Nanobody design against a mannose-6-phosphate isomerase-like cupin

The target was a mannose-6-phosphate isomerase-like protein (cupin superfamily) from Alphaproteobacteria, possibly a single domain of it: MRLLLALAGGSLAHFELPAGAVSHAVTHRTVEELWYVVAGAARLWRRAGSEERIEPLAPGTAVTIPLGTAFQFRAEGDEPFAFVAVTMPPWPGADEAVAVEGPWTATVSAGR

The starting binder was a 124-residue nanobody: QVQLVESGGGLVQAGGSLKVSCAASGRPVSLLAMAWFRQAPGKEREFVSGILLSGYPLYADSVKGRFTISRDNTKNTVSLQMDSLKPEDTAVYYCAASLFELSQNVEPENYRYWGQGTQVTVSS

The site lay on target strands spanning Arg46 to Thr64, with Ser50, Pro66 and Thr69 in loops, and mixed charged side chains with small nonpolar ones. Numbering runs sequentially along each chain, without an antibody scheme. All structures and binding changes here came from a computational model, and none was observed experimentally. Every mutation was in the nanobody and was made on the best design so far.

Round 1 tried Phe100His + Asn110Ser in CDR3. The starting design had no reliable placement on the target, so neither old residue had known contacts. The pair was predicted to weaken binding and was dropped. The variant could not be placed either, leaving no contacts to explain the result.

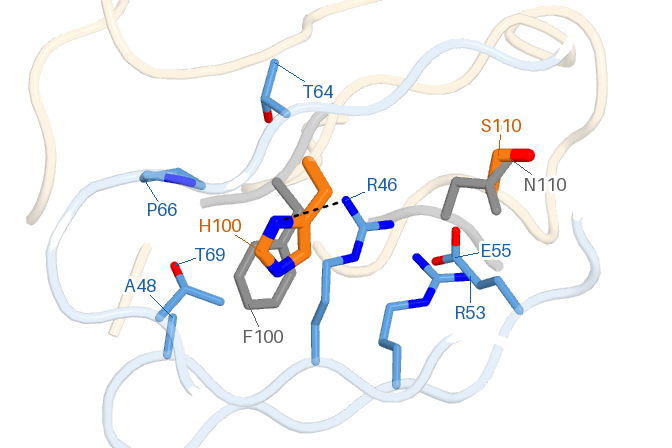
Phe100His + Asn110Ser near target Arg46, Arg53 and Glu55, with old side chains in gray, new ones in orange and target residues in blue. In every panel, a dashed line is a polar contact in that particular model; a bond that most other predictions lack is treated as absent in the text.

Round 2 made Arg112Tyr, at another CDR3 position with no assignable contacts. The modelled interaction got stronger, and this became the best design so far. The nanobody now settled on the site, with Tyr112 hydrogen-bonding to the backbone of target Ser50 and resting against Ser50 and Glu51. A neutral, hydroxyl-bearing side chain may suit this spot better than a positive one, given target Arg53 nearby.

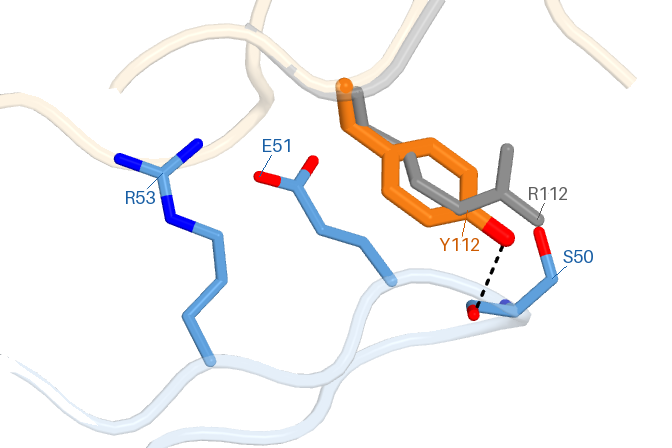
Arg112Tyr with target Ser50, Glu51 and Arg53.

Round 3 introduced Leu53Pro in CDR2, where the leucine only grazed target Thr64. This was predicted to diminish binding and was not kept. The binding position became uncertain. So slight a contact hardly explains that, but proline may have distorted the loop backbone.

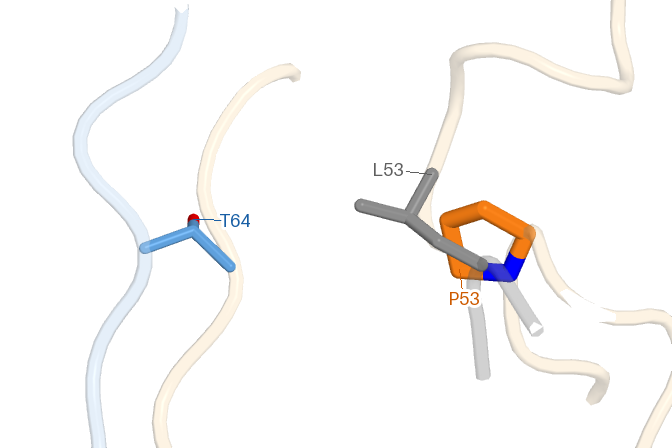
Leu53Pro beside target Thr64.

Round 4 combined Leu53Phe + Tyr112Arg, replacing the leucine near target Thr64 and the tyrosine against Ser50 and Glu51. The modelled interaction got weaker, with no dependable placement, and both were discarded. Undoing round 2 could account for this, so the phenylalanine's own effect remained unknown.

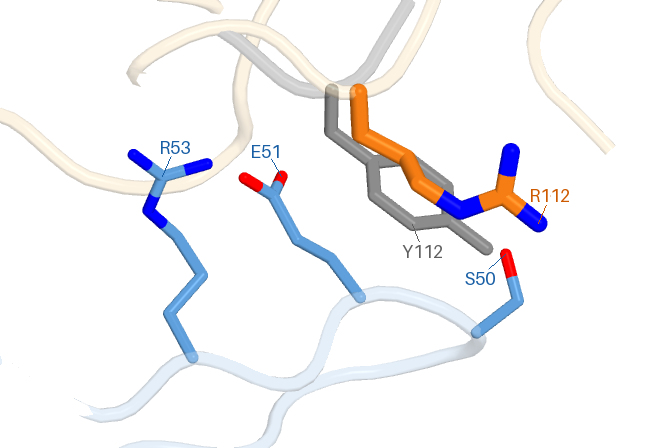
Tyr112Arg with target Ser50, Glu51 and Arg53.

Round 5 tested Ser98Lys + Phe100Gly + Glu109Trp in CDR3. Ser98 hydrogen-bonded to target Glu51 and Arg53, and Glu109 brushed Arg53. Phe100 lay against target Arg46, Arg47, Ala48, Glu51, Arg53, Pro66 and Thr69. The set was predicted to weaken binding greatly and was rejected. No defined complex remained. Glycine would leave the ring's broad footprint empty, although either bulky substitution could also have interfered.

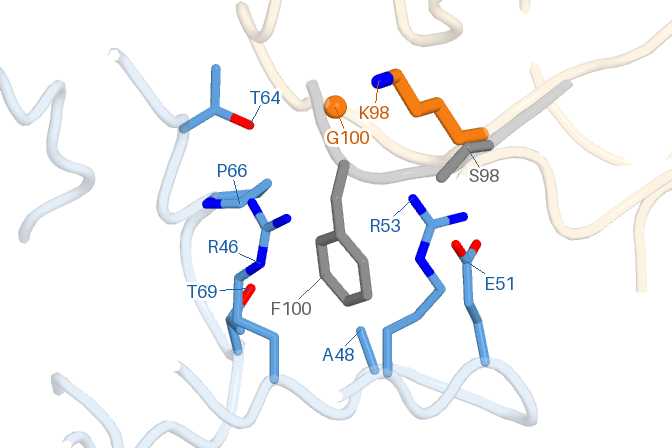
Phe100Gly and Ser98Lys, laid onto the earlier design's pose, with target Arg46, Glu51, Arg53 and Pro66.

In round 6, Tyr111Phe + Tyr112Met changed a tyrosine that skimmed target Arg53 and the one bonded to the Ser50 backbone. The modelled interaction became much weaker, so the Arg112Tyr design stayed. The nanobody's position was again unresolved. Methionine cannot donate the hydrogen bond Tyr112 made, a plausible cause, though both positions lost a hydroxyl.

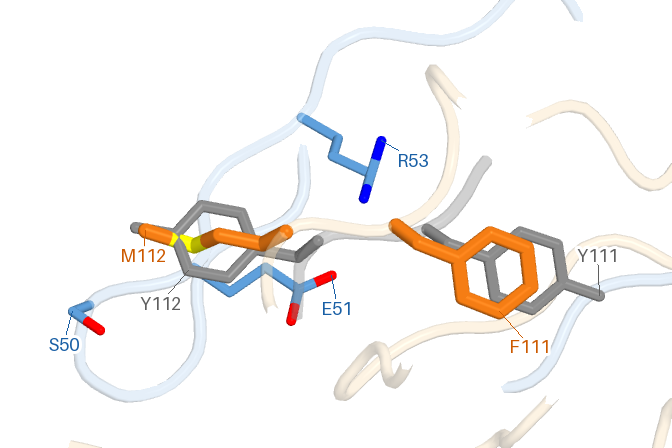
Tyr111Phe + Tyr112Met with target Ser50, Glu51 and Arg53.

Round 7 brought Leu99Arg + Ser103Gly + Tyr112Asp, all in CDR3. Leu99 packed against target Ala48 and Glu51, its backbone bonding to Glu51. Ser103 sat against target Ala62 and bonded to its backbone through both main chain and side chain, while Tyr112 held Ser50. These mutations were predicted to diminish binding sharply and were dropped. The model found no convincing arrangement. Lost hydrogen bonds and an aspartate near target Glu51 were both possible causes.

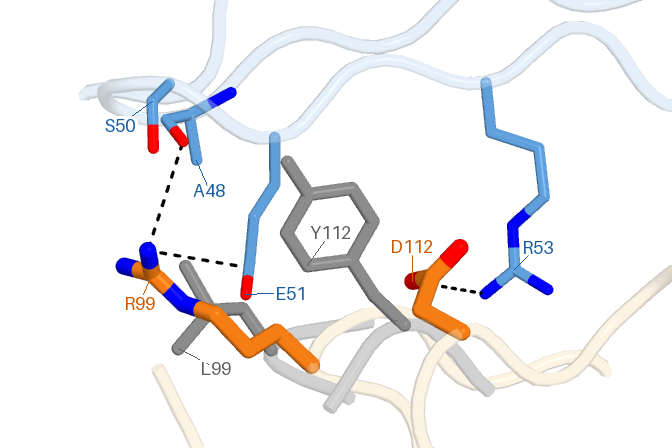
Leu99Arg and Tyr112Asp with target Ala48, Ser50, Glu51 and Arg53.

Round 8 made Ser98His + Leu99Asn + Leu102Phe. The serine bonded to target Glu51 and Arg53, Leu99 covered Ala48 and Glu51, and Leu102 rested on Thr61 and Val63. A far weaker modelled interaction ruled the set out. With no settled complex to inspect, crowding by the new rings and lost nonpolar packing at 99 could not be told apart.

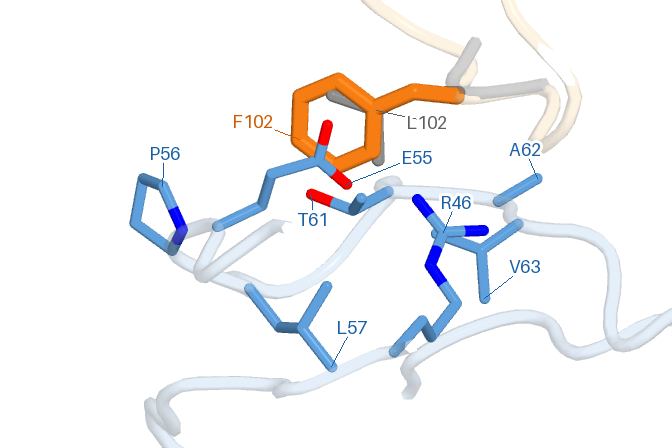
Leu102Phe with target Glu55, Leu57, Thr61 and Val63.

Round 9 tested Ser103Ala alone, at the serine bonded to the backbone of target Ala62. It was predicted to weaken binding severely and was not kept. The nanobody no longer docked reliably. Alanine differs only in lacking the hydroxyl, which suggested that this group's hydrogen bond helped anchor the loop.

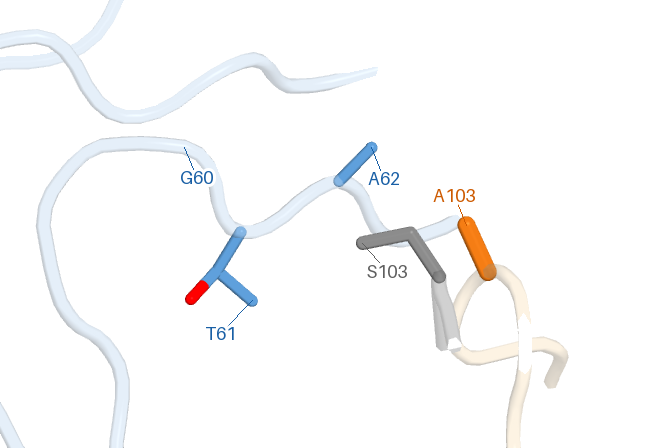
Ser103Ala with target Gly60, Thr61 and Ala62.

Round 10 paired Phe100Tyr + Tyr112Asn, altering the ring lodged among target Arg46, Arg53 and Pro66 and the tyrosine at Ser50. The modelled interaction got much weaker, and the pair was rejected. Placement was uncertain. The added hydroxyl at 100 may not have fitted, or asparagine may have been a poor substitute for the tyrosine's packing.

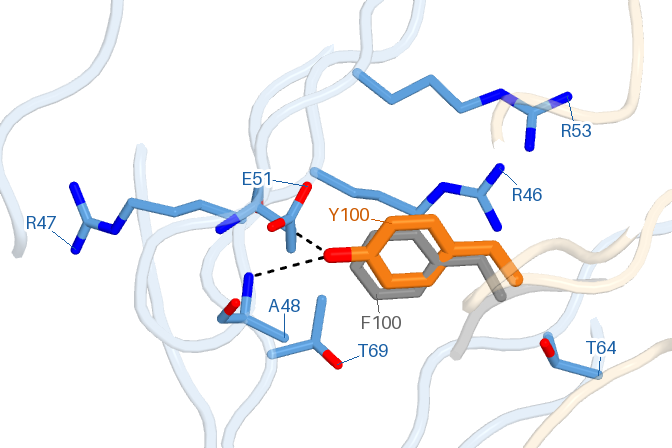
Phe100Tyr with target Arg46, Ala48, Glu51, Arg53 and Thr69.

Round 11 tried Phe100Asp + Tyr113Lys, at the same broadly packed ring and a CDR3 tyrosine in glancing contact with target Ser50 and Glu51. This was predicted to diminish binding greatly and was discarded. No trustworthy complex emerged. Any attraction between aspartate and the target arginines apparently failed to replace the ring's packing, though the lysine may have contributed.

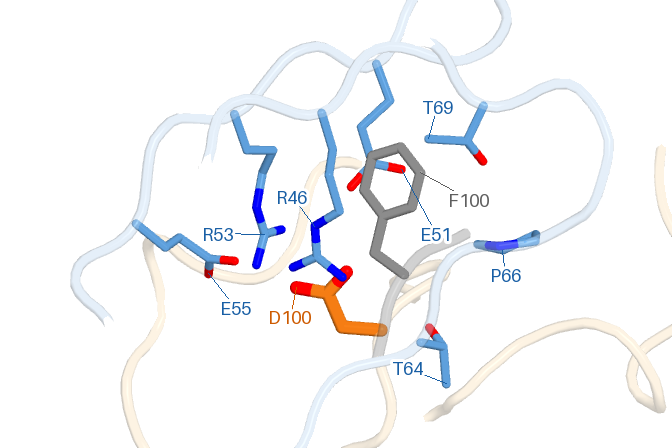
Phe100Asp, laid onto the earlier design's pose, with target Arg46, Glu51, Arg53 and Pro66.

Round 12 made Ser103Tyr, again at the contact with target Ala62. The modelled interaction got weaker, and the serine stayed. The variant lacked a clear binding position. Tyrosine carries its hydroxyl much farther out, so together with round 9 this implied a need for a hydroxyl close to the main chain.

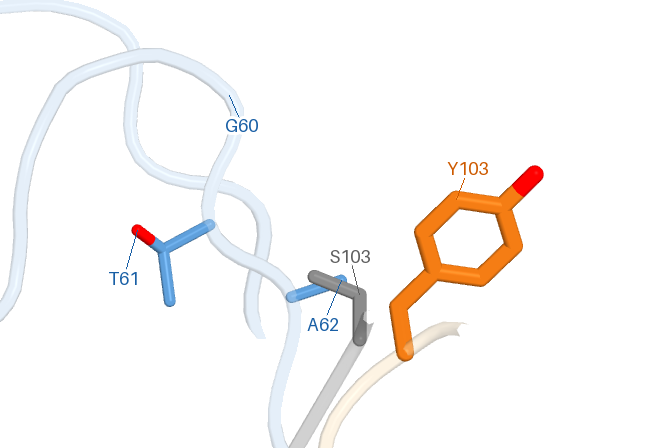
Ser103Tyr with target Gly60, Thr61 and Ala62.

Round 13 introduced Glu101Gln in CDR3. The glutamate leaned on target Thr64, and its backbone hydrogen-bonded to Arg46 and Thr64. The mutation was predicted to strengthen binding and was carried forward. Gln101 kept the backbone bonds, though not the packing in this model, and the backbone of binder Glu109 gained a bond to target Arg53. Removing the charge may have let the loop settle differently, but the local contacts did not explain the gain.

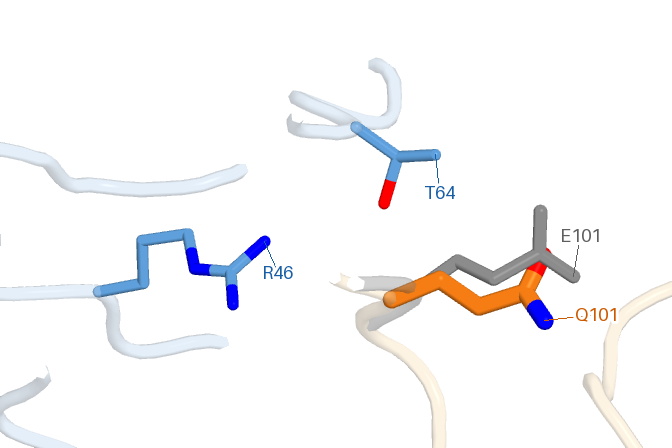
Glu101Gln with target Arg46 and Thr64.

Round 14 combined Leu99His + Leu102Ile. Leu99 lay on target Ala48 and Glu51, and Leu102 now touched Glu55 and Val63. The pair was predicted to boost binding, giving a new best design so far. His99 preserved the packing and backbone bond while adding a side-chain hydrogen bond to Glu51, and Ile102 reached Thr61 as well. Either the polar ring or the differently branched nonpolar side chain could have been responsible.

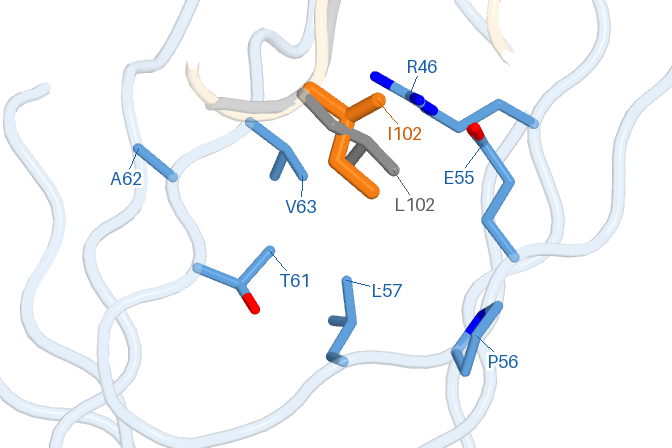
Leu102Ile with target Glu55, Thr61 and Val63.

Round 15 made Gln101Ala. In the current design the glutamine packed against target Thr64, besides its backbone bonds to Arg46 and Thr64. The modelled interaction got weaker, so glutamine was retained. Alanine kept the bonds but lost the packing, suggesting that side-chain length mattered as well as neutrality.

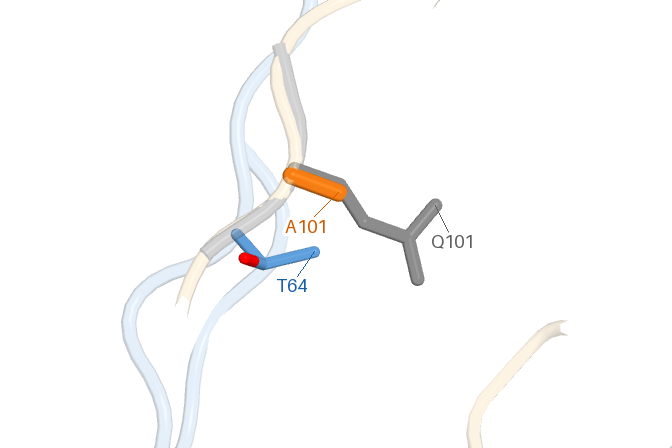
Gln101Ala beside target Thr64.

Round 16 tested Glu109Ser + Asn110Asp. The backbone of Glu109 bonded to target Arg53, while Asn110 lightly touched Arg53 and Glu55. Predicted binding was essentially unchanged, and the pair was not adopted. Ser109 kept the backbone bond, which needs no particular side chain. Asp110 put a negative charge near target Glu55, a repulsion that was either minor or offset by the serine.

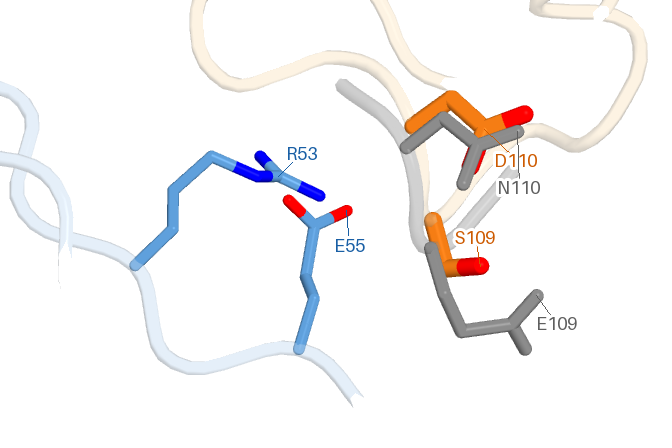
Glu109Ser + Asn110Asp with target Arg53 and Glu55.

Round 17 tried Leu31Ser + Gln101Ala + Asn110Asp. Leu31 in CDR1 had no lasting target contact, Gln101 lay against target Thr64, and Asn110 grazed Arg53 and Glu55. The set was predicted to weaken binding and was dropped. Ser31 stayed clear of the target, and Asp110 gained a backbone bond to Arg53 but again sat near Glu55. Ala101 lost the Thr64 packing, which round 15 suggested could be enough to explain the decline.

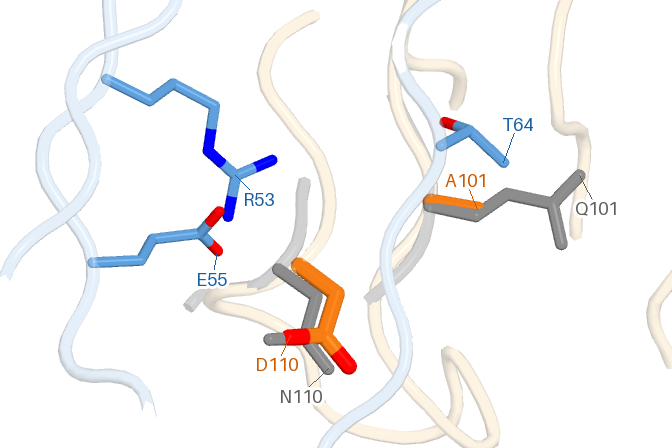
Gln101Ala and Asn110Asp with target Arg53, Glu55 and Thr64.

Round 18 made Glu109Ser + Tyr112Thr + Tyr113Phe. Glu109 held target Arg53 through its backbone, Tyr112 bonded to the Ser50 backbone and packed on Ser50 and Glu51, and Tyr113 now bonded to Ser50. The modelled interaction got stronger, and all three were kept. Ser109 retained the backbone bond, Thr112 hydrogen-bonded to Glu51 and Arg53, and both Thr112 and Phe113 packed against Glu51. A short hydroxyl side chain can donate to glutamate and accept from arginine, which may have helped, but threonine was never tested alone.

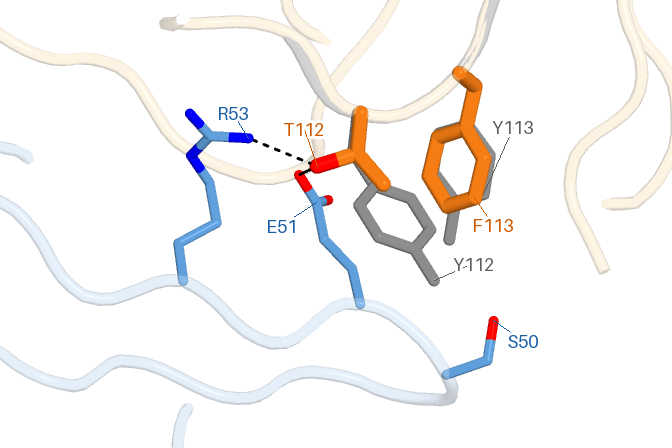
Tyr112Thr and Tyr113Phe with target Ser50, Glu51 and Arg53.

Round 19 paired Leu53Gln + Phe113Tyr. Binder Leu53 by then made no persistent contact, and Phe113 rested on target Glu51. The pair was predicted to boost binding and was kept. Gln53 remained off the target and Tyr113 packed as the phenylalanine had, while Gln1 in the nanobody framework gained a hydrogen bond to target Ser50. The mutated residues' contacts did not explain the improvement, which may have been indirect.

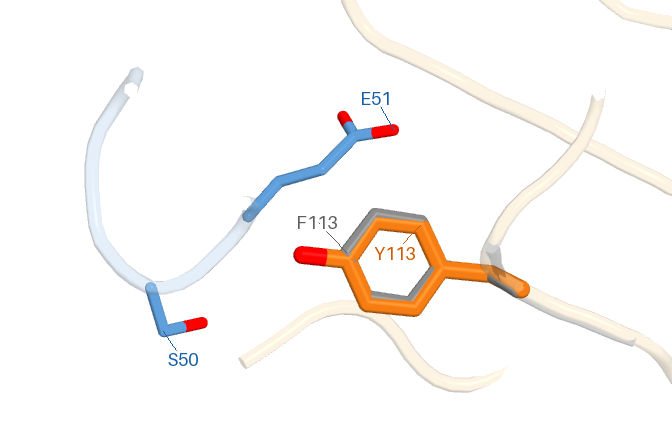
Phe113Tyr with target Ser50 and Glu51.

The round 19 design was the best overall, with a confidently modelled interface and far stronger predicted binding than the start. It carried Leu53Gln + Leu99His + Glu101Gln + Leu102Ile + Glu109Ser + Arg112Thr: QVQLVESGGGLVQAGGSLKVSCAASGRPVSLLAMAWFRQAPGKEREFVSGILQSGYPLYADSVKGRFTISRDNTKNTVSLQMDSLKPEDTAVYYCAASHFQISQNVEPSNYTYWGQGTQVTVSS

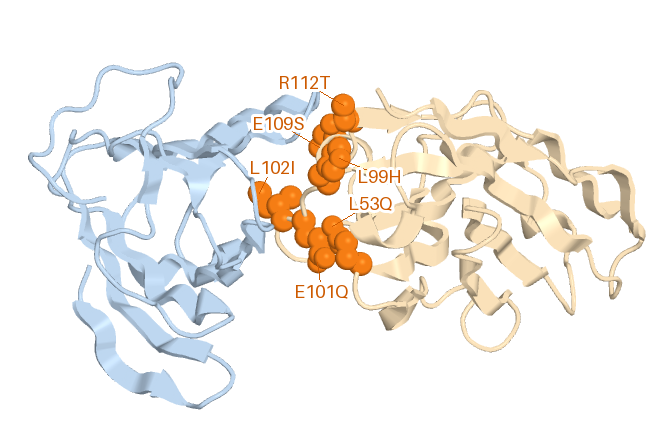
The final complex, with the target in pale blue, the binder in pale orange and side chains differing from the start as orange spheres.

The predictions favored an interface carried by CDR3. Binder Phe100 covered the target patch around Arg46, Arg53 and Pro66, and binder Ile102 supplied nonpolar packing on Thr61 and Val63. Main-chain hydrogen bonds tied binder Gln101 and Ser103 to the target strand at Thr64 and Ala62, with a long neutral side chain preferred at 101 and a short hydroxyl at 103. Target Glu51 and Arg53 were best met by hydrogen-bonding side chains, namely Ser98, His99 and a hydroxyl at 112, with an aromatic ring alongside at 113.

The predictions argued against alanine or tyrosine at binder position 103, alanine or glutamate at 101, arginine at 112 and proline at 53. Every replacement of Phe100 also accompanied weaker predicted binding, though always alongside other mutations, and aspartate at 110, near target Glu55, brought no evident benefit.